Mutations in a minibinder designed against an SCP2 sterol-binding domain

Target, an SCP2 sterol-binding domain-containing protein from an Acidimicrobiia bacterium: MANVELGLQFQVTETGGDDVAYYLNIGGGAAEMAPGELDGADVTVTNDYETAVAVSKGDLNTQMAFMQGKLKVSGNMAKLMMHQAVINEFASAVSAMDTEF

Starting binder, 68 residues: SSDSLLNNISALKLARISAVIGAQIAKVAKRADDDDDGSGDRRRETERRIRRILKRNARILNDVLRRQ

The predicted pose of the binder on its target:
């Protein structure tokens, strides 16, 4: 994985206010995260506020939330799988940081 | 099939990332909506907090990329 190219769009819905959109764009050896919409995102993830909190706390299993339609992942899954090492390590790192508020 | 894609470990890990970062953002957005007095100061502060959250997580990801 010498050169990672991956665009990820995230949508947080049903916040009680405006939906929150942000994106993650990896290219050129660096990553950018910012509010808003990413043109040409490879994969889009959508979840509502309550689901995000419940899963983050461990009150709702991620697989179960996905099966219930509370978490939706769509787009270029093959490209996502090509970069699974980065995704796995990022998931571990953000989960560890969340416990250190 | 859609079921095999749903069982993809990478997709589940991405969903976990979304939940963790989404919860951080949602707490800020939820609090702002509850406290909104209509002045716009709360909205600007909320946007700054969201940007800080995203900047912190981007630093984490850049560290991950350097280790690849």
């Amino acid at each position: 994985m010498a050169n990672v190219e991956l665009g990820l769009q995230f949508q947080v819905t049903e916040t009680g206010g405006d939906d929150v959109a942000y994106y993650l764009n990896i290219g050129g050896g660096a990553a950018e995260m910012a509010p808003g919409e990413l043109d040409g995102a490879d994969v889009t993830v959508t979840n509502d506020y309550e689901t995000a909190v419940a899963v983050s706390k461990g009150d709702l299993n991620t697989q179960m939330a996905f099966m219930q339609g509370k978490l939706k992942v769509s787009g270029n899954m093959a490209k996502l799988m090509m970069h699974q090492a980065v995704i796995n390590e990022f998931a571990s790192a953000v989960s560890a940081m969340d416990t250190e508020f | 099939s859609s079921d095999s894609l749903l069982n993809n470990i990478s997709a589940l890990k991405l969903a976990r990332i979304s939940a963790v970062i989404g919860a951080q953002i949602a707490k800020v957005a939820k609090r702002a909506d509850d406290d909104d007095d209509g002045s716009g100061d709360r909205r600007r502060e909320t946007e700054r907090r969201i940007r800080r959250i995203l900047k912190r997580n981007a630093r984490i990801l850049n560290d991950v990329l350097r280790r690849q």

The site was a largely hydrophobic surface formed by target strands, bearing Phe10, Tyr22, Met33 and Val45, and target helices, bearing Ala52, Val55, Phe90 and Val94. The binder met it with two helices and an N-terminal loop. All structures and effects on binding described here were inferred by computation, and none was observed experimentally. Each mutant was made from the current lead, initially the starting binder, and compared with it.

Asparagine in place of Arg51, in the binder's second helix, left predicted binding about the same. Arginine had rested against the target's Pro35, which the shorter asparagine hardly reached, and a salt bridge from binder Arg43 to target Asp18 also disappeared. Neither contact seemed essential, and the mutation was not kept.

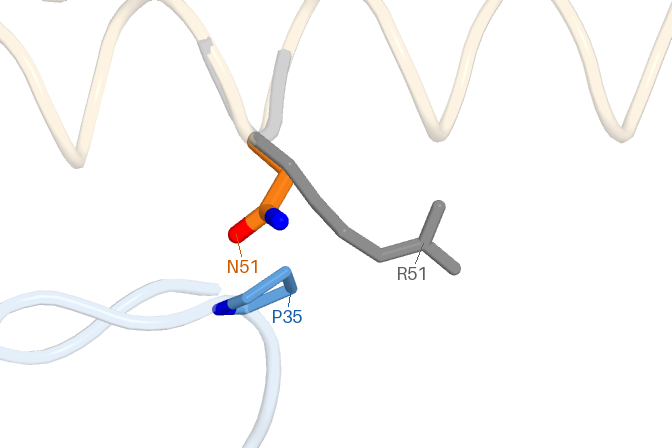
Asparagine in place of Arg51 beside target Pro35, with the old side chain gray, the new one orange and the target's residues blue. The close-ups each come from a single predicted structure, whose polar contacts are dashed; the discussion ignores those that don't recur across predictions.

A mutant with methionine in place of Lys13 and leucine in place of Ile60 performed much like the current lead in silico. In the first helix, methionine kept lysine's contact with target Ala91 and added Asn88. In the second, leucine stayed against target Met97 but exchanged Phe90 for Ala93 and Val94. This rearranged packing brought no net benefit and was not carried forward.

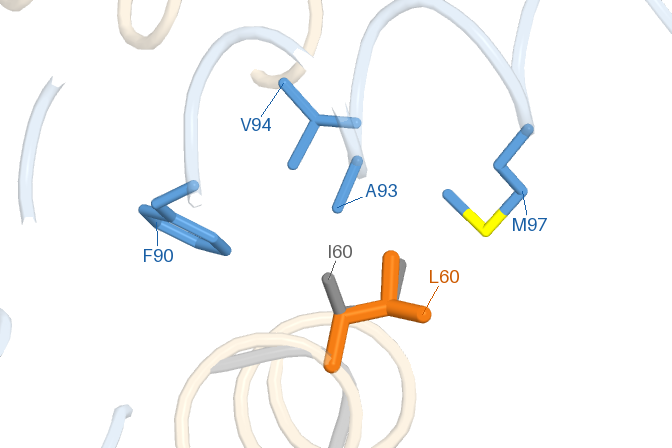
Leucine in place of Ile60, with target Phe90, Ala93, Val94 and Met97.

Alanine in place of Ser18, together with serine in place of Asn62, made no appreciable difference to predicted binding. Alanine, in the first helix, still lay against the target's Phe10 and Val45 but could not hydrogen-bond to its Asn47. Serine, in the second, lost asparagine's hydrogen bond to the backbone of target Ala31. Both bonds appeared dispensable, although a new salt bridge from binder Arg67 to target Glu89 may have compensated. The current lead stood.

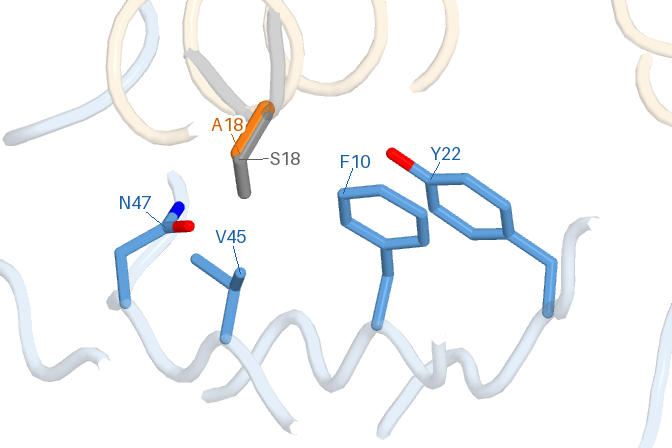
Alanine in place of Ser18, with target Phe10, Tyr22, Val45 and Asn47.

With valine in place of Ile17 and glutamate in place of Gln24, both in the first helix, the mutant was a comparable predicted binder and was set aside. Valine, one carbon smaller, preserved the packing against target Phe90 and Ala91. Glutamate largely gave up glutamine's contact with target Phe101, at no evident net cost.

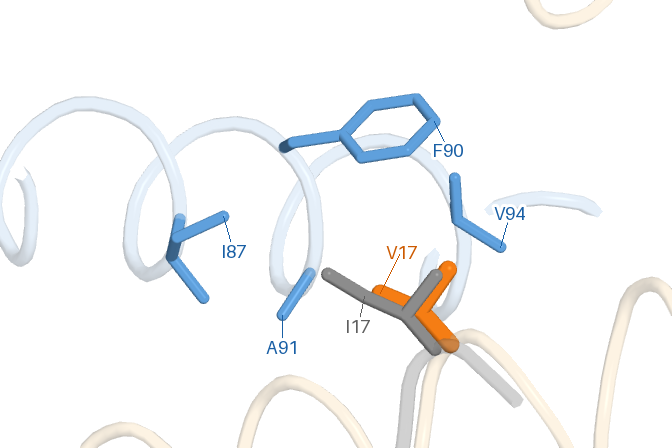
Valine in place of Ile17, with target Ile87, Phe90, Ala91 and Val94.

Proline in place of Leu5 and valine in place of Ile25 gave a mutant that outperformed the current lead in silico. In the N-terminal loop, leucine had touched target Met77, whereas proline lay against Phe66. In the first helix, valine kept target Val20 but released Tyr22, which gained a hydrogen bond to the backbone of binder Gly22. Proline may have stiffened the loop, or the smaller valine may have let the helix settle, but their contributions could not be separated. Both were carried forward.

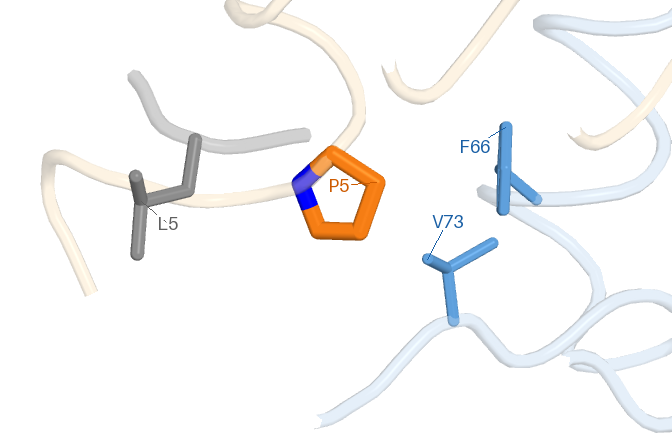
Proline in place of Leu5, with target Phe66 and Val73 and the old binder laid onto the new pose.

Isoleucine in place of Ala19 produced a poorer predicted binder. Alanine had fitted between the first helix and the target's Ala52 and Val55. Isoleucine retained these neighbours and reached Leu71, but the binder's Pro5 and Leu6 lost their hold on target Phe66, Gln63 and Met67. The branched side chain was probably too bulky for so close an approach, and alanine stayed.

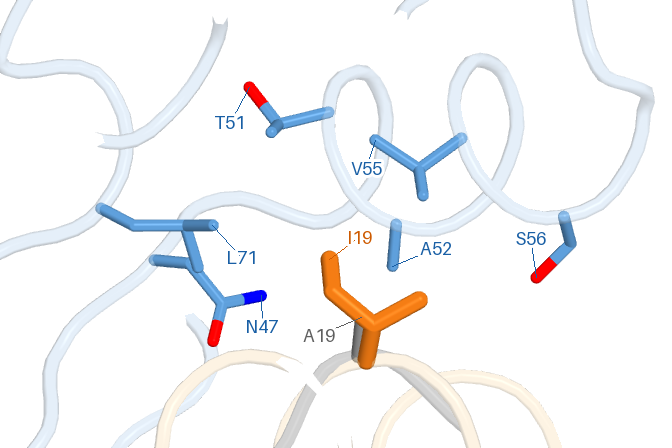
Isoleucine in place of Ala19, with target Asn47, Thr51, Ala52, Val55, Ser56 and Leu71.

Predicted binding was essentially unchanged by arginine in place of Glu47. This second-helix position had made no consistent contact, and arginine extended to the target's Pro35. Losses elsewhere, including the salt bridge between binder Arg67 and target Glu89, may have offset that gain. The mutation was dropped.

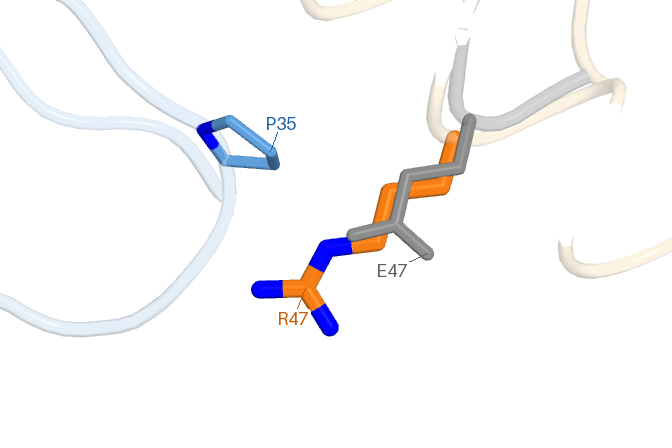
Arginine in place of Glu47, beside target Pro35.

The mutant carrying alanine in place of both Ser18 and Leu61 was a better predicted binder and became the current lead. Ala18 again kept target Phe10 and Val45 without the hydrogen bond to Asn47. In the second helix, Leu61 had touched target Leu24, Ile26, Ala31 and Phe90, of which alanine retained only Phe90, while binder Leu12 gained target Thr62. The contacts did not readily explain the improvement. Since Ala18 had earlier appeared in a neutral pair, relief of crowding at position 61 was plausible, but neither mutation was tested alone.

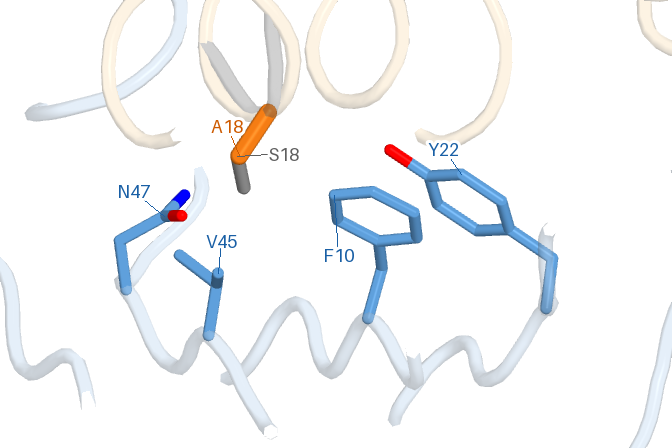
Alanine in place of Ser18, shown against target Phe10, Tyr22, Val45 and Asn47.

Serine in place of Arg16, combined with leucine in place of Ala18, underperformed by a wide margin in silico. Arginine had hydrogen-bonded from the first helix to target Ser95 and the backbone of Val55, a span too long for serine. Leucine added target Tyr22 to alanine's contacts, but binder Leu14 came away from target Phe10 and Val45. Lost polar anchoring, crowding by leucine or both could have been responsible. Neither mutation was retained.

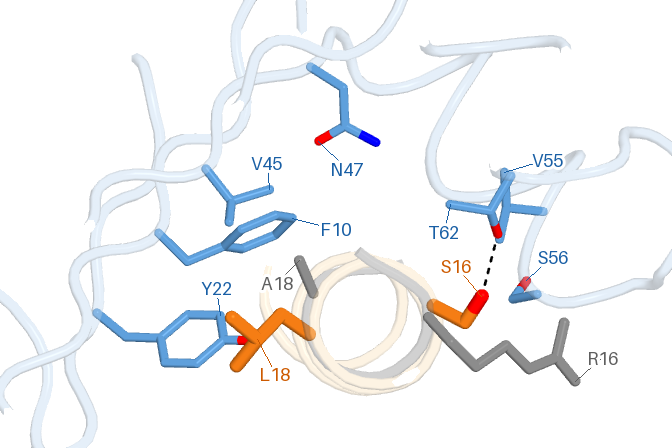
Leucine in place of Ala18 and serine in place of Arg16, with target Phe10, Tyr22, Val45, Asn47, Val55, Ser56 and Thr62.

A much poorer predicted binder resulted from phenylalanine in place of both Leu54 and Ala58. These second-helix positions kept their target partners: Tyr22, Met33, Ala34 and Pro35 for the first, and Met33 for the second. The rings thus added bulk without reaching anything new, and binder Arg51 lost target Pro35. This strand surface may have had too little room for one or both, and the pair was discarded.

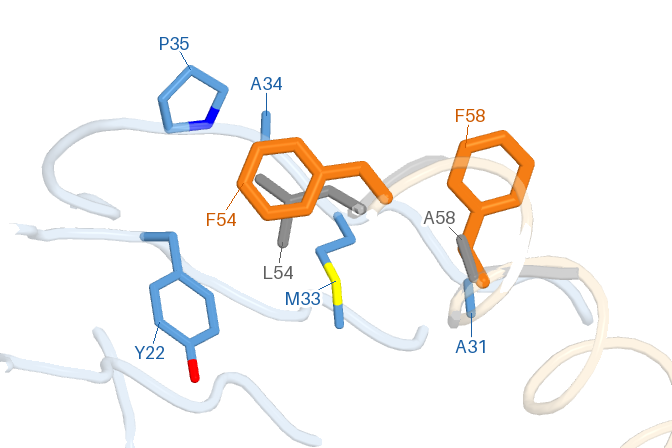
Phenylalanine in place of Leu54 and Ala58, with target Tyr22, Ala31, Met33, Ala34 and Pro35.

Valine in place of Ile17, this time alone, performed on a par with the current lead in silico. It packed against target Phe90 and Ala91 as isoleucine had, suggesting that either branched aliphatic residue suited the position. Isoleucine remained.

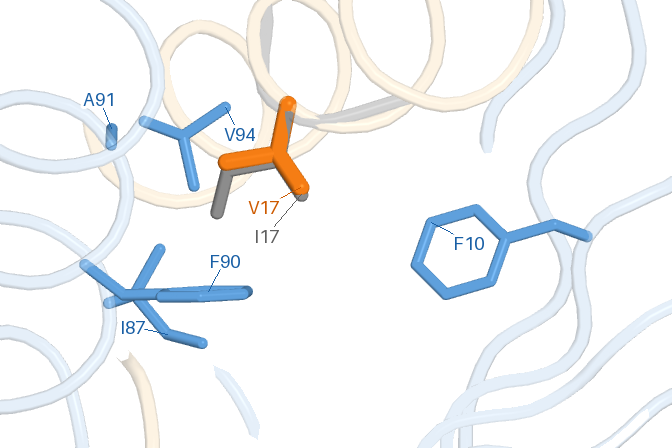
Valine in place of Ile17, with target Phe10, Ile87, Phe90, Ala91 and Val94.

With tyrosine in place of Ile17 and phenylalanine in place of Ala29, the mutant underperformed in silico and was not kept. Tyrosine extended beyond isoleucine's contacts to target Phe10, Leu24 and Val94. Phenylalanine, further along the first helix, packed against target Val20, which alanine had only grazed. However, the binder's Ile21 and Ile60 both lost target Phe90, so the added bulk may have displaced existing packing.

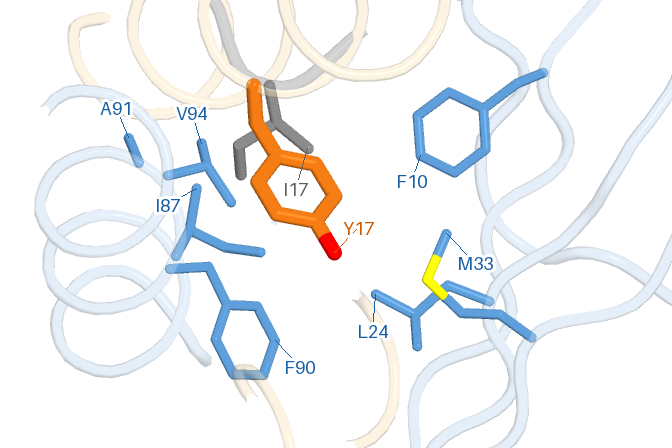
Tyrosine in place of Ile17, with target Phe10, Leu24, Met33, Ile87, Phe90, Ala91 and Val94.

Lysine in place of Arg51 yielded an equivalent predicted binder. It preserved the positive charge and lay against target Pro35 as arginine had, and the current lead was unchanged.

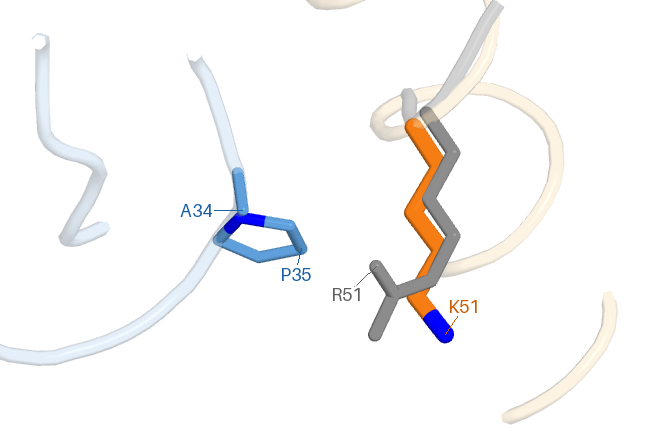
Lysine in place of Arg51, with target Ala34 and Pro35.

Tryptophan in place of Ile17, alongside methionine in place of Asn57, made a far poorer predicted binder. Tryptophan kept target Phe90, left Ala91 and reached Leu8, Phe10, Leu24 and Val94. Methionine, in the second helix, packed against target Met33 and Met97, which asparagine had merely brushed. Meanwhile binder Arg16 lost its hydrogen bond to target Ser95, and binder Ile21 again lost Phe90. The resemblance to the tyrosine mutant suggested that a large ring at position 17 disturbed its neighbours, though methionine may have contributed. Both mutations were dropped.

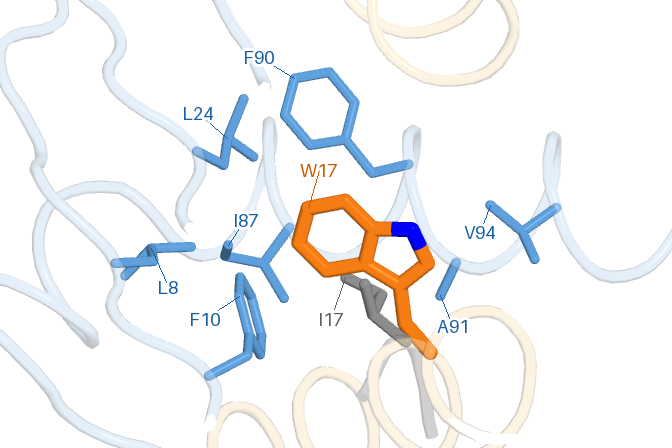
Tryptophan in place of Ile17, with target Leu8, Phe10, Leu24, Ile87, Phe90, Ala91 and Val94.

Methionine in place of Ala18 and isoleucine in place of Arg51 together underperformed in silico, and neither was adopted. Isoleucine maintained the contact with target Pro35. Methionine kept target Phe10 but traded Val45 for Tyr22, and binder Ile21 lost target Phe90. Because position 51 had tolerated other residues, while leucine at 18 had also accompanied a decline, excess size at 18 was the likelier, though unproven, cause.

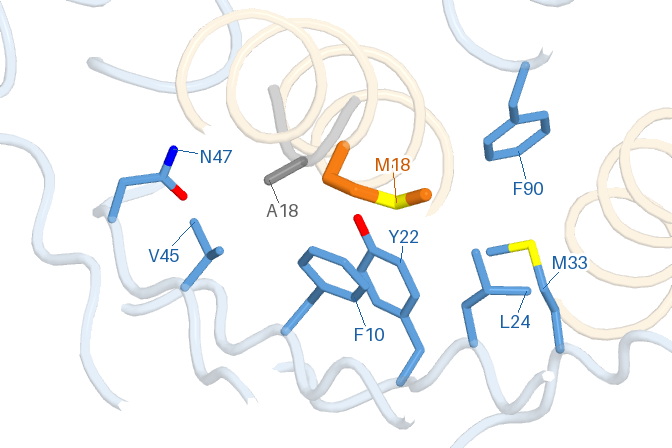
Methionine in place of Ala18, with target Phe10, Tyr22, Leu24, Met33, Val45, Asn47 and Phe90.

Glycine in place of Ala26 outperformed the current lead in silico and was kept. Alanine had packed against target Val12 and Tyr49, whereas glycine only skimmed Thr15 and Tyr49. Around it, binder Val25 gained target Tyr22, and binder Ala29 and Asp33 met the target loop at Thr15 and Gly16. Glycine usually destabilises a helix, but removing the methyl group apparently allowed this end of the first helix to lie closer to the target.

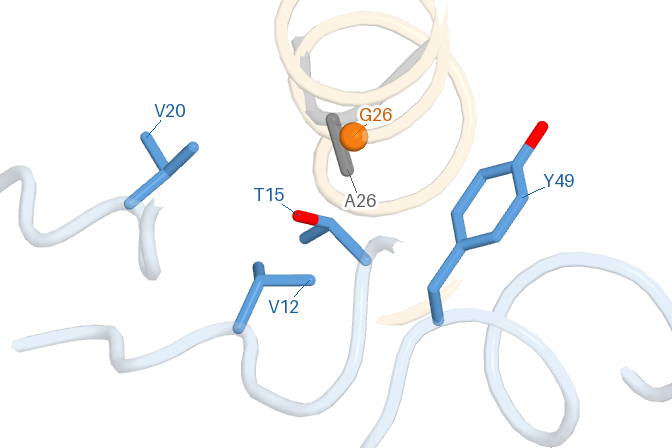
Glycine in place of Ala26, with target Val12, Thr15, Val20 and Tyr49.

That mutant was the best design overall, a far better predicted binder than the starting sequence, with a confidently modelled interface. It carried Pro5, Ala18, Val25, Gly26 and Ala61.

Final binder: SSDSPLNNISALKLARIAAVIGAQVGKVAKRADDDDDGSGDRRRETERRIRRILKRNARIANDVLRRQ

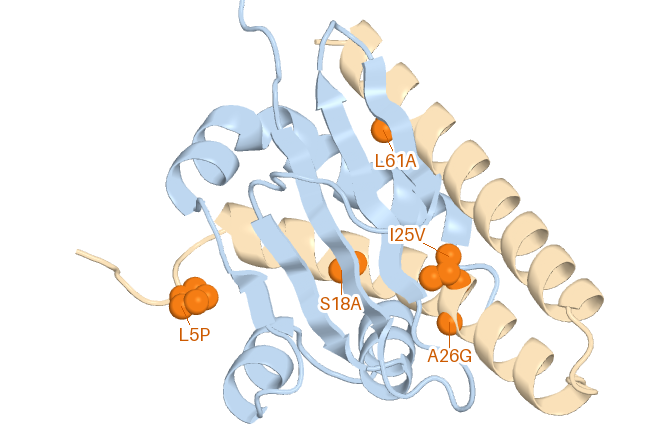
The final complex, with the target pale blue, the binder pale orange and the side chains that differ from the start as orange spheres.

Taken together, the predictions favored a binder whose helices could lie close to this target. Aliphatic residues carried the interface: binder Leu14 against target Leu8, Phe10, Val43 and Val45; Ile17, Ile21 and Ile60 around target Phe90; Leu54 against target Tyr22 and Met33; and Leu65 against target Ile26 and Val86. Of these, only position 17 was varied alone, and it accepted isoleucine or valine. Binder Arg16, hydrogen-bonded to target Val55 and Ser95, appeared worth preserving, whereas position 51 tolerated arginine, lysine or asparagine.

Elsewhere on the binder, the predictions favored small residues, most directly alanine at 19 and glycine at 26. Alanine at 18 and 61, valine at 25 and proline at 5 were supported only in pairs. They argued against isoleucine at 19 and, again from paired mutations, against large rings at 17, long side chains at 18 and phenylalanine at both 54 and 58. Bulk that reached additional target residues often came at the expense of packing elsewhere.